The target is a DNA base-flipping protein: MQEFILHETNKSQFWLVLKQILSTGKRWRIKISEYREKRSLPQNSLMWKWNTEIADQLSATGVDRFTDEEVHEWLKDMYCPATPVTVFGMTRYVKSTRQLDIGEMHKYLTDIDQWAHQKGLRLTIPDNCEYLDLKRRQEE

The starting binder is a nanobody, numbered sequentially along its chain: QVQLQESGGGLVQPGGSLRLSCAASGSISRFFAMGWYRQPPGKQREWVATIFRSGLIFYADSVKGRFAISRDNAKNTVYLQMNDLKPEDTAVYYCNAARRGISSWGQGTQVTVSS

This is the structural model for those sequences.
């Protein structure tokens, strides 16, 4: 699939690309989305990586197989803050990592990291991830 | 849906002991993890201990060596033996059971450690 990153300085090139594909006589579908530089591994992706790593290590006893979804539910019970949600005019508190902002998610991951370290579980921290970026900023 | 009911709370002097029980309305053998949490007065609920389906156990550092979690699958019951109780252990204690996509909580039992 071909990609063109459009900006003010290259719009003439874009017009040339359009002229070329139209000259084929074919009909084309064009999808446009905002371009963003490739970012470091997001907090959510790291969370699921750790859920899998914990599940695998807990499963290493050999008898039971645990899943990352089971670990996720358990870790939310331990460390995920409850957030208010209005349902039929009443406030309910739910534990959902989707409801966490960047800072709350960082605290959640930090709690998991500290816990895992204390209990002798190994978690991988990729060199290029948001968690490591935020951790470095806090230490500066 | 499993229902959990705690019992065994009460008033105890520092240094004393209590045994909490958590009776489940159904089989507990399928839950990935069962455990105990507590909510001290004016504070958020905090993790105390977990026992996994495999029998592996973890404790919070603040209770390690003083508390013991166990379970009896035949009775569908989880226990928390609490020894050498301190005023800081005063809280409502909640039983918890977790599996894929499901988290069950009891109503809580009050433990008060007071001189």
């Amino acid at each position: 699939m071909q990609e063109f990153i459009l900006h003010e300085t290259n719009k003439s090139q874009f017009w040339l690309v359009l002229k070329q594909i139209l000259s084929t006589g074919k009909r084309w579908r064009i999808k446009i989305s905002e371009y963003r530089e490739k970012r470091s591994l997001p907090q959510n992706s790291l969370m699921w990586k750790w859920n899998t790593e914990i599940a695998d290590q807990l499963s290493a006893t050999g008898v039971d197989r645990f899943t990352d979804e089971e670990v996720h539910e358990w870790l939310k019970d331990m460390y995920c803050p409850a957030t208010p949600v209005t349902v039929f005019g009443m406030t309910r508190y739910v534990k959902s990592t989707r409801q966490l902002d960047i800072g709350e998610m960082h605290k959640y991951l930090t709690d998991i990291d500290q816990w895992a370290h204390q209990k002798g579980l190994r978690l991988t921290i990729p060199d290029n991830c948001e968690y490591l970026d935020l951790k470095r900023r806090q230490e500066e | 849906q499993v229902q959990l009911q705690e019992s065994g709370g009460g008033l105890v002097q520092p240094g004393g002991s209590l045994r909490l029980s958590c009776a489940a309305s159904g089989s507990i053998s399928r839950f990935f993890a069962m455990g105990w949490y507590r909510q001290p007065p004016g504070k958020q609920r905090e993790w105390v201990a977990t026992i996994f389906r495999s029998g592996l156990i973890f404790y919070a550092d603040s209770v390690k060596g003083r508390f013991a979690i166990s379970r009896d699958n035949a009775k569908n019951t989880v226990y928390l033996q609490m020894n050498d109780l301190k005023p800081e252990d005063t809280a409502v204690y909640y039983c918890n059971a977790a599996r894929r996509g499901i988290s069950s909580w009891g109503q809580g039992t009050q433990v008060t450690v007071s001189s």

Every structure and binding outcome here comes from a computer model, and none is measured.

The first candidate is R53P+A98G. Binder R53 forms salt bridges with target D64 and E70, rests against F66 and hydrogen-bonds to the backbone of R65, while binder A98 touches target W74. Is this pair worth pursuing for binding?

Prediction: No, it binds far worse, and the model finds no convincing placement for it. Proline removes a positive charge and glycine may loosen CDR3, so either could be responsible. The starting design remains the incumbent, our best so far.

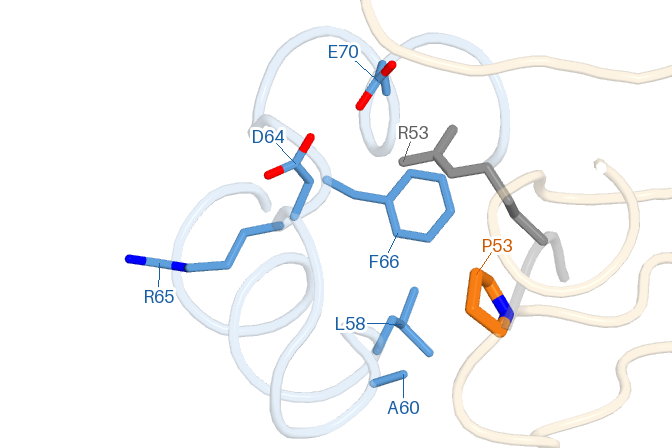
R53P near target D64, R65, F66 and E70, with the old side chain in gray, the new one in orange and target residues in blue. These views use one predicted model apiece and draw its polar contacts as dashes; some don't hold up in repeat predictions, and the text doesn't count them.

Binder F58, in CDR2, lies against target L58, W115 and K119. Would F58I make the binder better?

Prediction: Probably not; it looks far worse, with no reliable docking arrangement. Isoleucine is still hydrophobic, which suggests a problem of shape: it is shorter than phenylalanine and branches right beside the backbone.

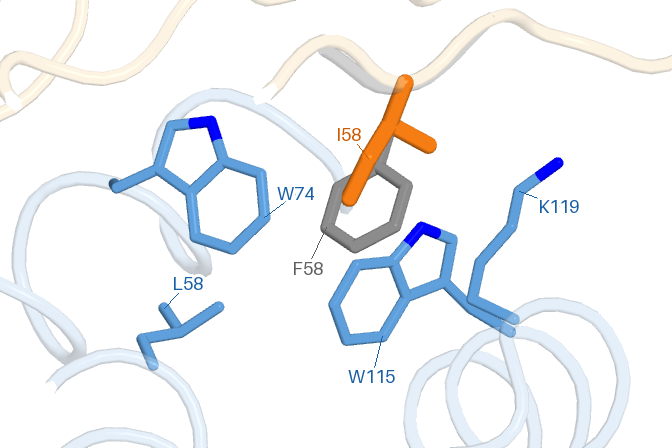
F58I overlaid on the earlier design's pose, with target L58, W74, W115 and K119.

R30S+F58M replaces that same phenylalanine, along with a CDR1 arginine that has no consistent contact with the target. Does the binder become less sticky?

Prediction: No, it becomes stickier, and this is the new incumbent. Binder S30 makes no lasting contact either, while M58 lightly brushes target L58, W74, W115, K119 and L121. Flexible, unbranched methionine may suit this largely hydrophobic patch, though its effect cannot be separated from that of R30S.

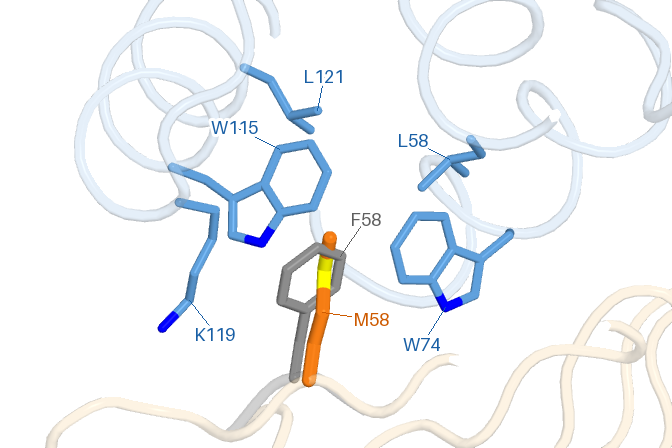
F58M among target L58, W74, W115, K119 and L121.

M58I+I102V changes that lightly touching methionine and a CDR3 isoleucine that grazes target E73. What happens to predicted affinity?

Prediction: It falls steeply, and the binder's placement becomes uncertain. I102V may contribute, but both candidates with isoleucine at binder position 58 fare badly, consistent with a site that dislikes branching near the backbone.

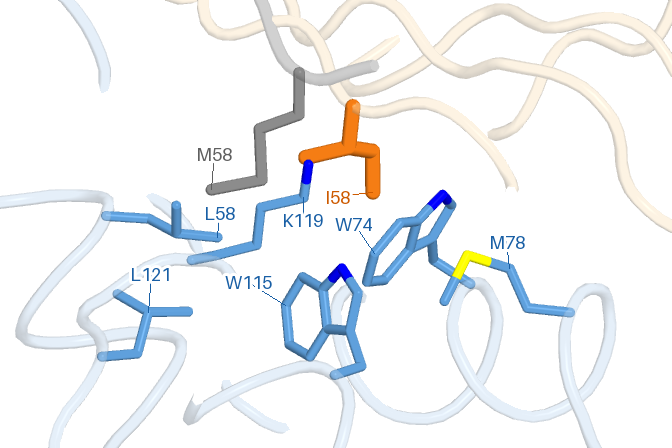
M58I beside target L58, W74, M78, W115, K119 and L121.

In CDR2, binder F52 presses against target L58 and W74. In CDR3, binder S103 touches target E73 and hydrogen-bonds to D77. How would binding shift with F52P+S103A?

Prediction: It would likely weaken a great deal, and no dependable complex emerges. Proline takes away the aromatic ring and constrains the loop, while alanine lacks serine's hydrogen-bonding hydroxyl. Either loss could explain the drop.

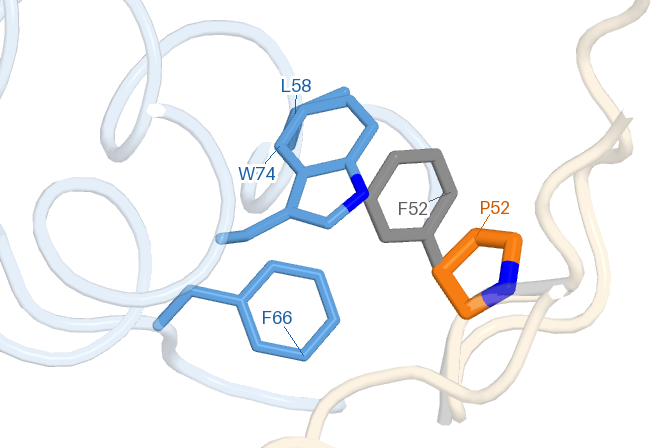
F52P overlaid on the earlier design's pose, with target L58, F66 and W74.

F52M+S54D again replaces the ring next to target L58 and W74. It also alters binder S54, which touches target F66 and makes a backbone hydrogen bond to D64. Is this candidate worth pursuing for binding?

Prediction: No, it binds much worse, and the model cannot place it with confidence. Aspartate puts a negative charge near target D64, where repulsion is plausible, and methionine may be a poor substitute for a flat ring.

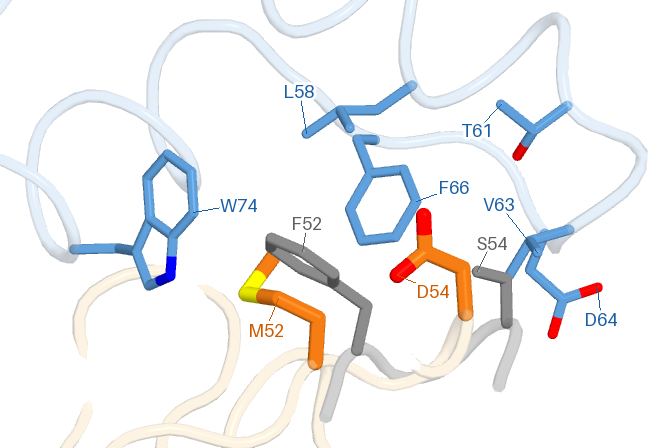
F52M+S54D with target L58, D64, F66 and W74.

In the incumbent, the small CDR3 residue A98 only skims target W74 and D77. Would A98L make the binder better?

Prediction: Probably, yes, and it joins R30S+F58M in the incumbent. Binder L98 settles against target E73 and W74, apparently filling space that alanine leaves open. The surrounding interface adjusts too: binder F52 and L56 gain contact with target F66, and binder M58 sits more firmly on target W115. Meanwhile, binder F32 lets go of target L58 and V71, and binder A33 leaves target W74.

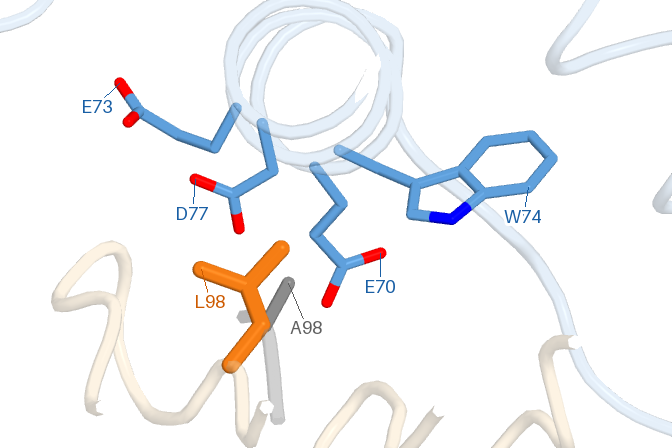
A98L beside target E70, E73, W74 and D77.

Binder R53 still forms salt bridges from CDR2 to target D64 and E70. With R53V, does the binder become less sticky?

Prediction: Yes, far less sticky, with no clear bound position. This time the arginine is the only residue replaced. Short, neutral valine cannot pair with the target's acidic side chains, so the loss of charge and reach is the likely cause.

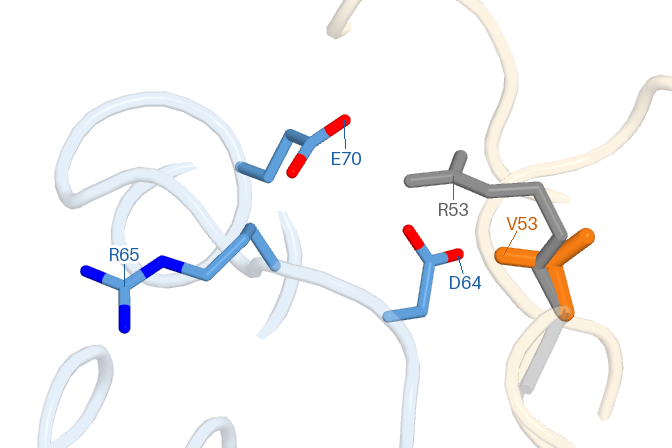
R53V overlaid on the earlier design's pose, with target D64, R65 and E70.

Binder F32, in CDR1, rests on target F66, E70 and W74, while binder G101, in CDR3, just reaches target E73. How does predicted affinity respond to F32M+G101L?

Prediction: It rises, and both changes enter the incumbent. Binder M32 keeps the same partners, and L101 lies along target E69, E70 and E73. Leucine beside glutamates may seem odd, but their charged tips sit on hydrocarbon stems that it can plausibly lean on.

Elsewhere, binder F52 gains target L58, and binder R53 nestles against target D64 and recovers its hydrogen bond to the R65 backbone. Binder L56 loses target F66, and binder M58 loses target K119. This comparison alone cannot divide the credit between the two changes.

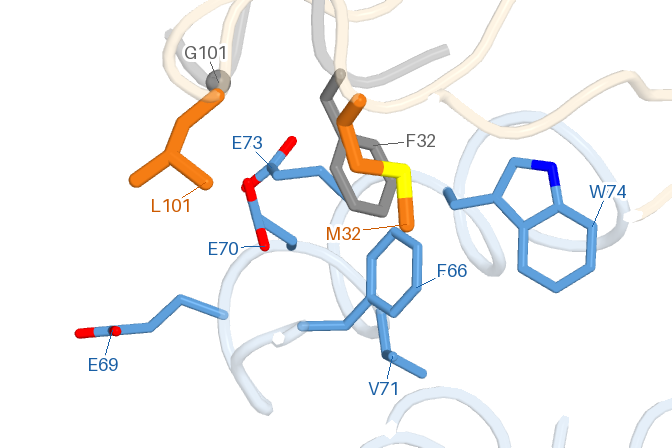
F32M+G101L with target F66, E69, E70, E73 and W74.

Binder R53 now engages target D64, R65, F66 and E70, and binder L98 sits against target E73 and W74. How would binding shift if the binder took on R53W+L98D?

Prediction: It would likely weaken sharply, and the binder docks in a different way. Its W53 meets target L58, F66 and W74, while its D98 hydrogen-bonds to target W115 and forms a salt bridge with K119. Removing a positive charge and adding a negative one probably spoils the original fit to this acidic surface. Attractive contacts in a new pose need not make up for that.

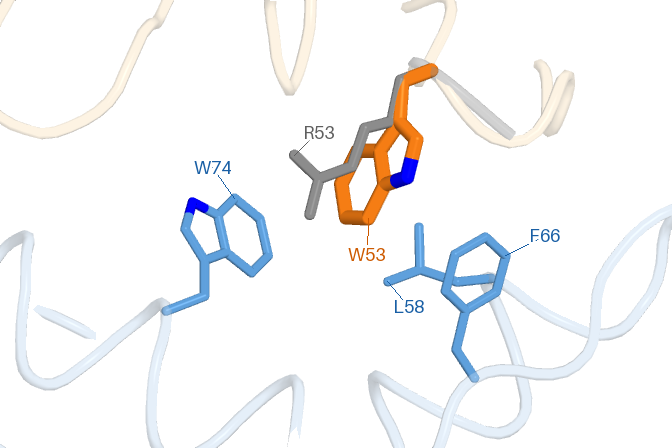
R53W with target L58, F66 and W74, the earlier binder overlaid on the variant's pose.

R53K+L98T changes the same two binder residues, the arginine paired with target E70 and the leucine beside target E73 and W74. Is this version worth pursuing for binding?

Prediction: No, it binds far worse, and the model offers no trustworthy pose. Lysine keeps the charge but lacks arginine's broad hydrogen-bonding head, and threonine is smaller and more polar than leucine. Keeping the charge is not enough in this pair, though lysine is not tested alone.

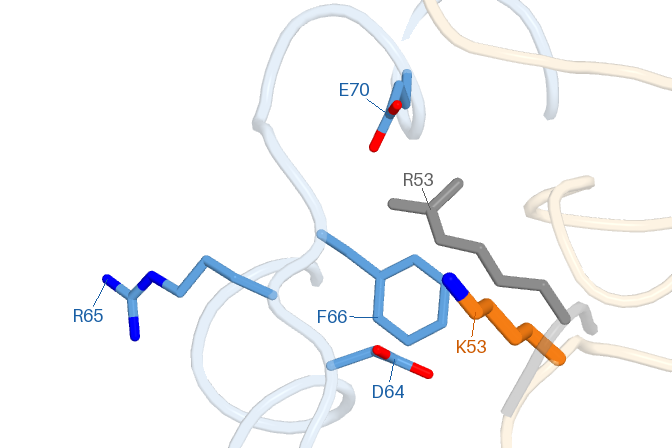
R53K near target D64, R65, F66 and E70.

Binder F52 contacts target L58, F66 and W74, and binder L101 covers target E69, E70 and E73. Would F52Q+L101N improve the binder?

Prediction: Probably not; it looks much worse, and its docking is unresolved. Both changes trade a hydrophobic side chain for a polar amide, which may undermine packing at either site or both.

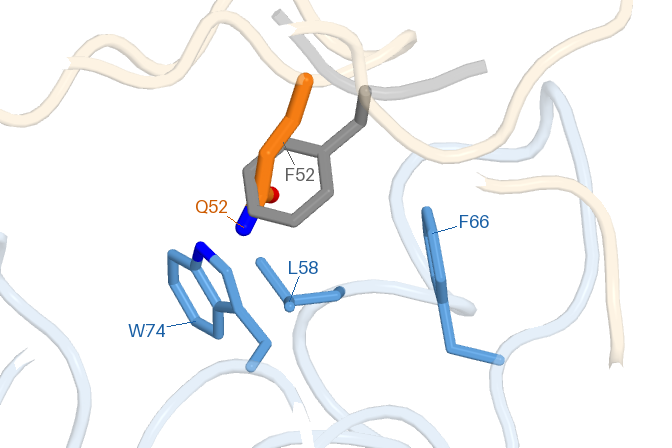
F52Q beside target L58, F66 and W74.

Back in CDR3, binder S103 hydrogen-bonds to target D77. Does S103E make the binder less sticky?

Prediction: Yes, much less sticky, and no convincing complex forms in the model. Glutamate brings extra bulk and a negative charge close to target D77 and E73, so repulsion or crowding probably replaces a useful hydrogen bond.

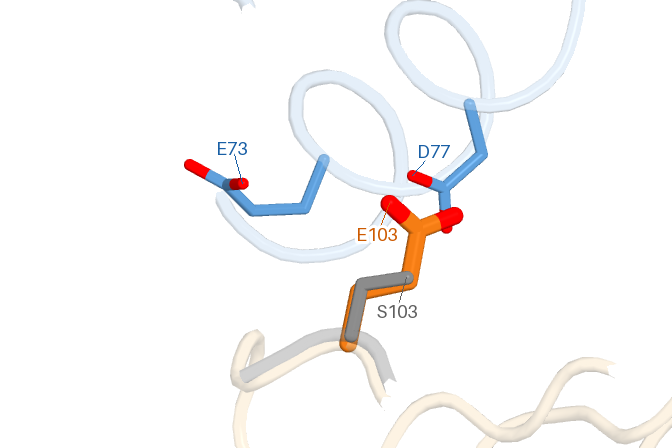
S103E overlaid on the earlier design's pose, with target E73 and D77.

In CDR2, binder S54 touches target D64 and F66, and binder Y59 uses its backbone to hydrogen-bond to target K119. What does S54G+Y59G do to predicted affinity?

Prediction: It holds about steady, so the incumbent stays. Binder G54 grazes target V63, which binder L56 now contacts too. Binder G59 keeps the bond to target K119, since a backbone interaction needs no tyrosine ring. Neither original side chain appears essential, although opposing effects could be cancelling out.

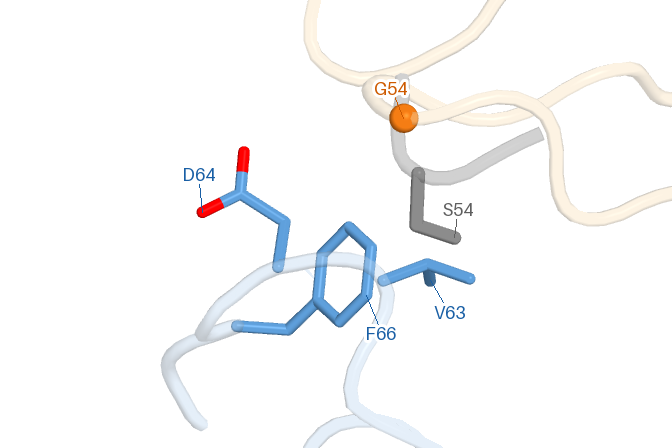
S54G near target V63, D64 and F66.

S54V+S103D replaces two binder serines, one beside target D64 and F66, the other bonded to target D77. How would binding shift?

Prediction: It would likely weaken greatly, leaving no well-defined pose. Given the result for S103E, another acid facing target D77 is the natural suspect, but branched valine could also fit poorly in CDR2.

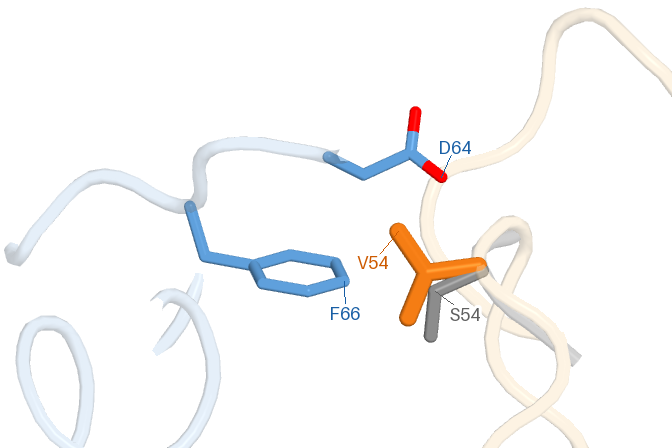
S54V overlaid on the earlier design's pose, with target D64 and F66.

L101G removes the binder leucine lying along target E69, E70 and E73, restoring the original glycine while keeping binder M32. Is it worth pursuing for binding?

Prediction: No, it binds worse. Binder G101 has only a glancing contact with target E73. This reversal isolates the leucine and supports the idea that its packing along the target helix contributes to the earlier gain from F32M+G101L.

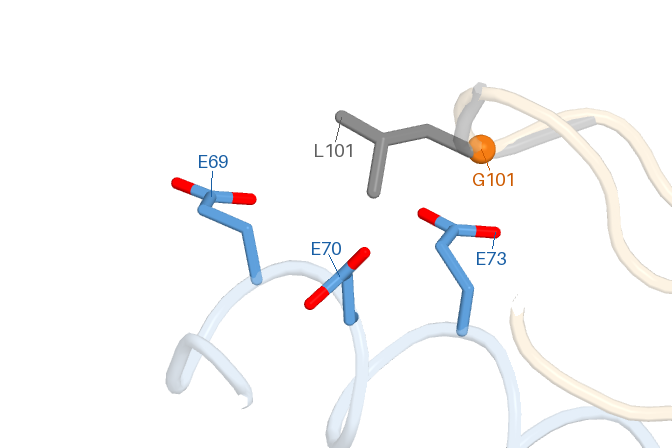
L101G beside target E69, E70 and E73.

The ring of binder F52 sits among target L58, F66 and W74. Would F52I make the binder better?

Prediction: Probably not; it looks worse. Binder I52 keeps the same neighbours, and binder M58 gains contact with target W74 and K119. However, the hydrogen bonds from binder T50 to target W74 and from binder N96 to target D77 disappear, as does the packing of binder R53 against target D64. The ring's shape may help hold those surrounding interactions in place.

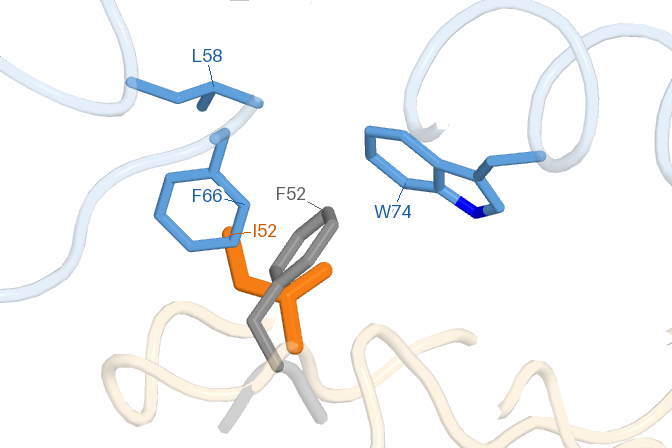
F52I among target L58, F66 and W74.

The best design overall carries R30S+F32M+F58M+A98L+G101L. Its interface is modelled with confidence, and it is predicted to bind far better than the starting nanobody.

Its sequence is: QVQLQESGGGLVQPGGSLRLSCAASGSISSFMAMGWYRQPPGKQREWVATIFRSGLIMYADSVKGRFAISRDNAKNTVYLQMNDLKPEDTAVYYCNALRRLISSWGQGTQVTVSS

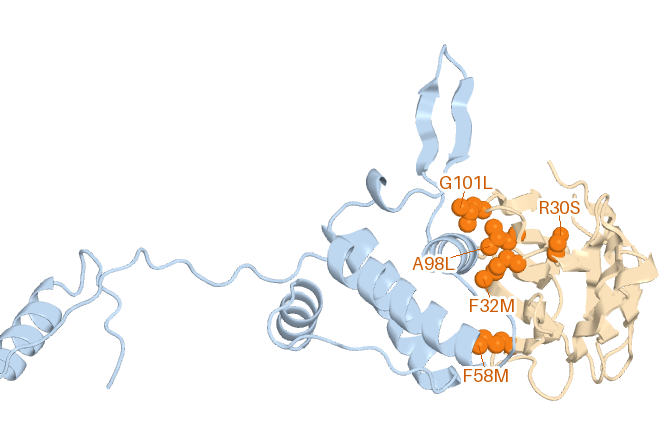
The whole final complex, with the target in pale blue, the binder in pale orange and side chains that differ from the start as orange spheres.

So what does this target want? The predictions favor hydrophobic cover for the patch around target L58, F66 and W74. Phenylalanine is the best residue tried at binder position 52, and leucines at binder positions 98 and 101 extend the cover along the helix running through target E69 to W74. Methionine fits at binder positions 32 and 58, though neither has a benefit shown in isolation. The binder's framework takes part as well, untested by any change: Y37, W47 and W105 together contact target D77, M78, W115 and K119, and binder D61 pairs with target K119.

For the target's acidic residues, the predictions favor arginine at binder position 53, reaching target D64 and E70, and a small, neutral serine at binder position 103, bonding to target D77. The side chains of binder S54 and Y59 look dispensable when both become glycine. On the binder, the predictions argue against replacing R53, putting an acid at 103, using isoleucine at 52 or 58, and trimming L101 back to glycine.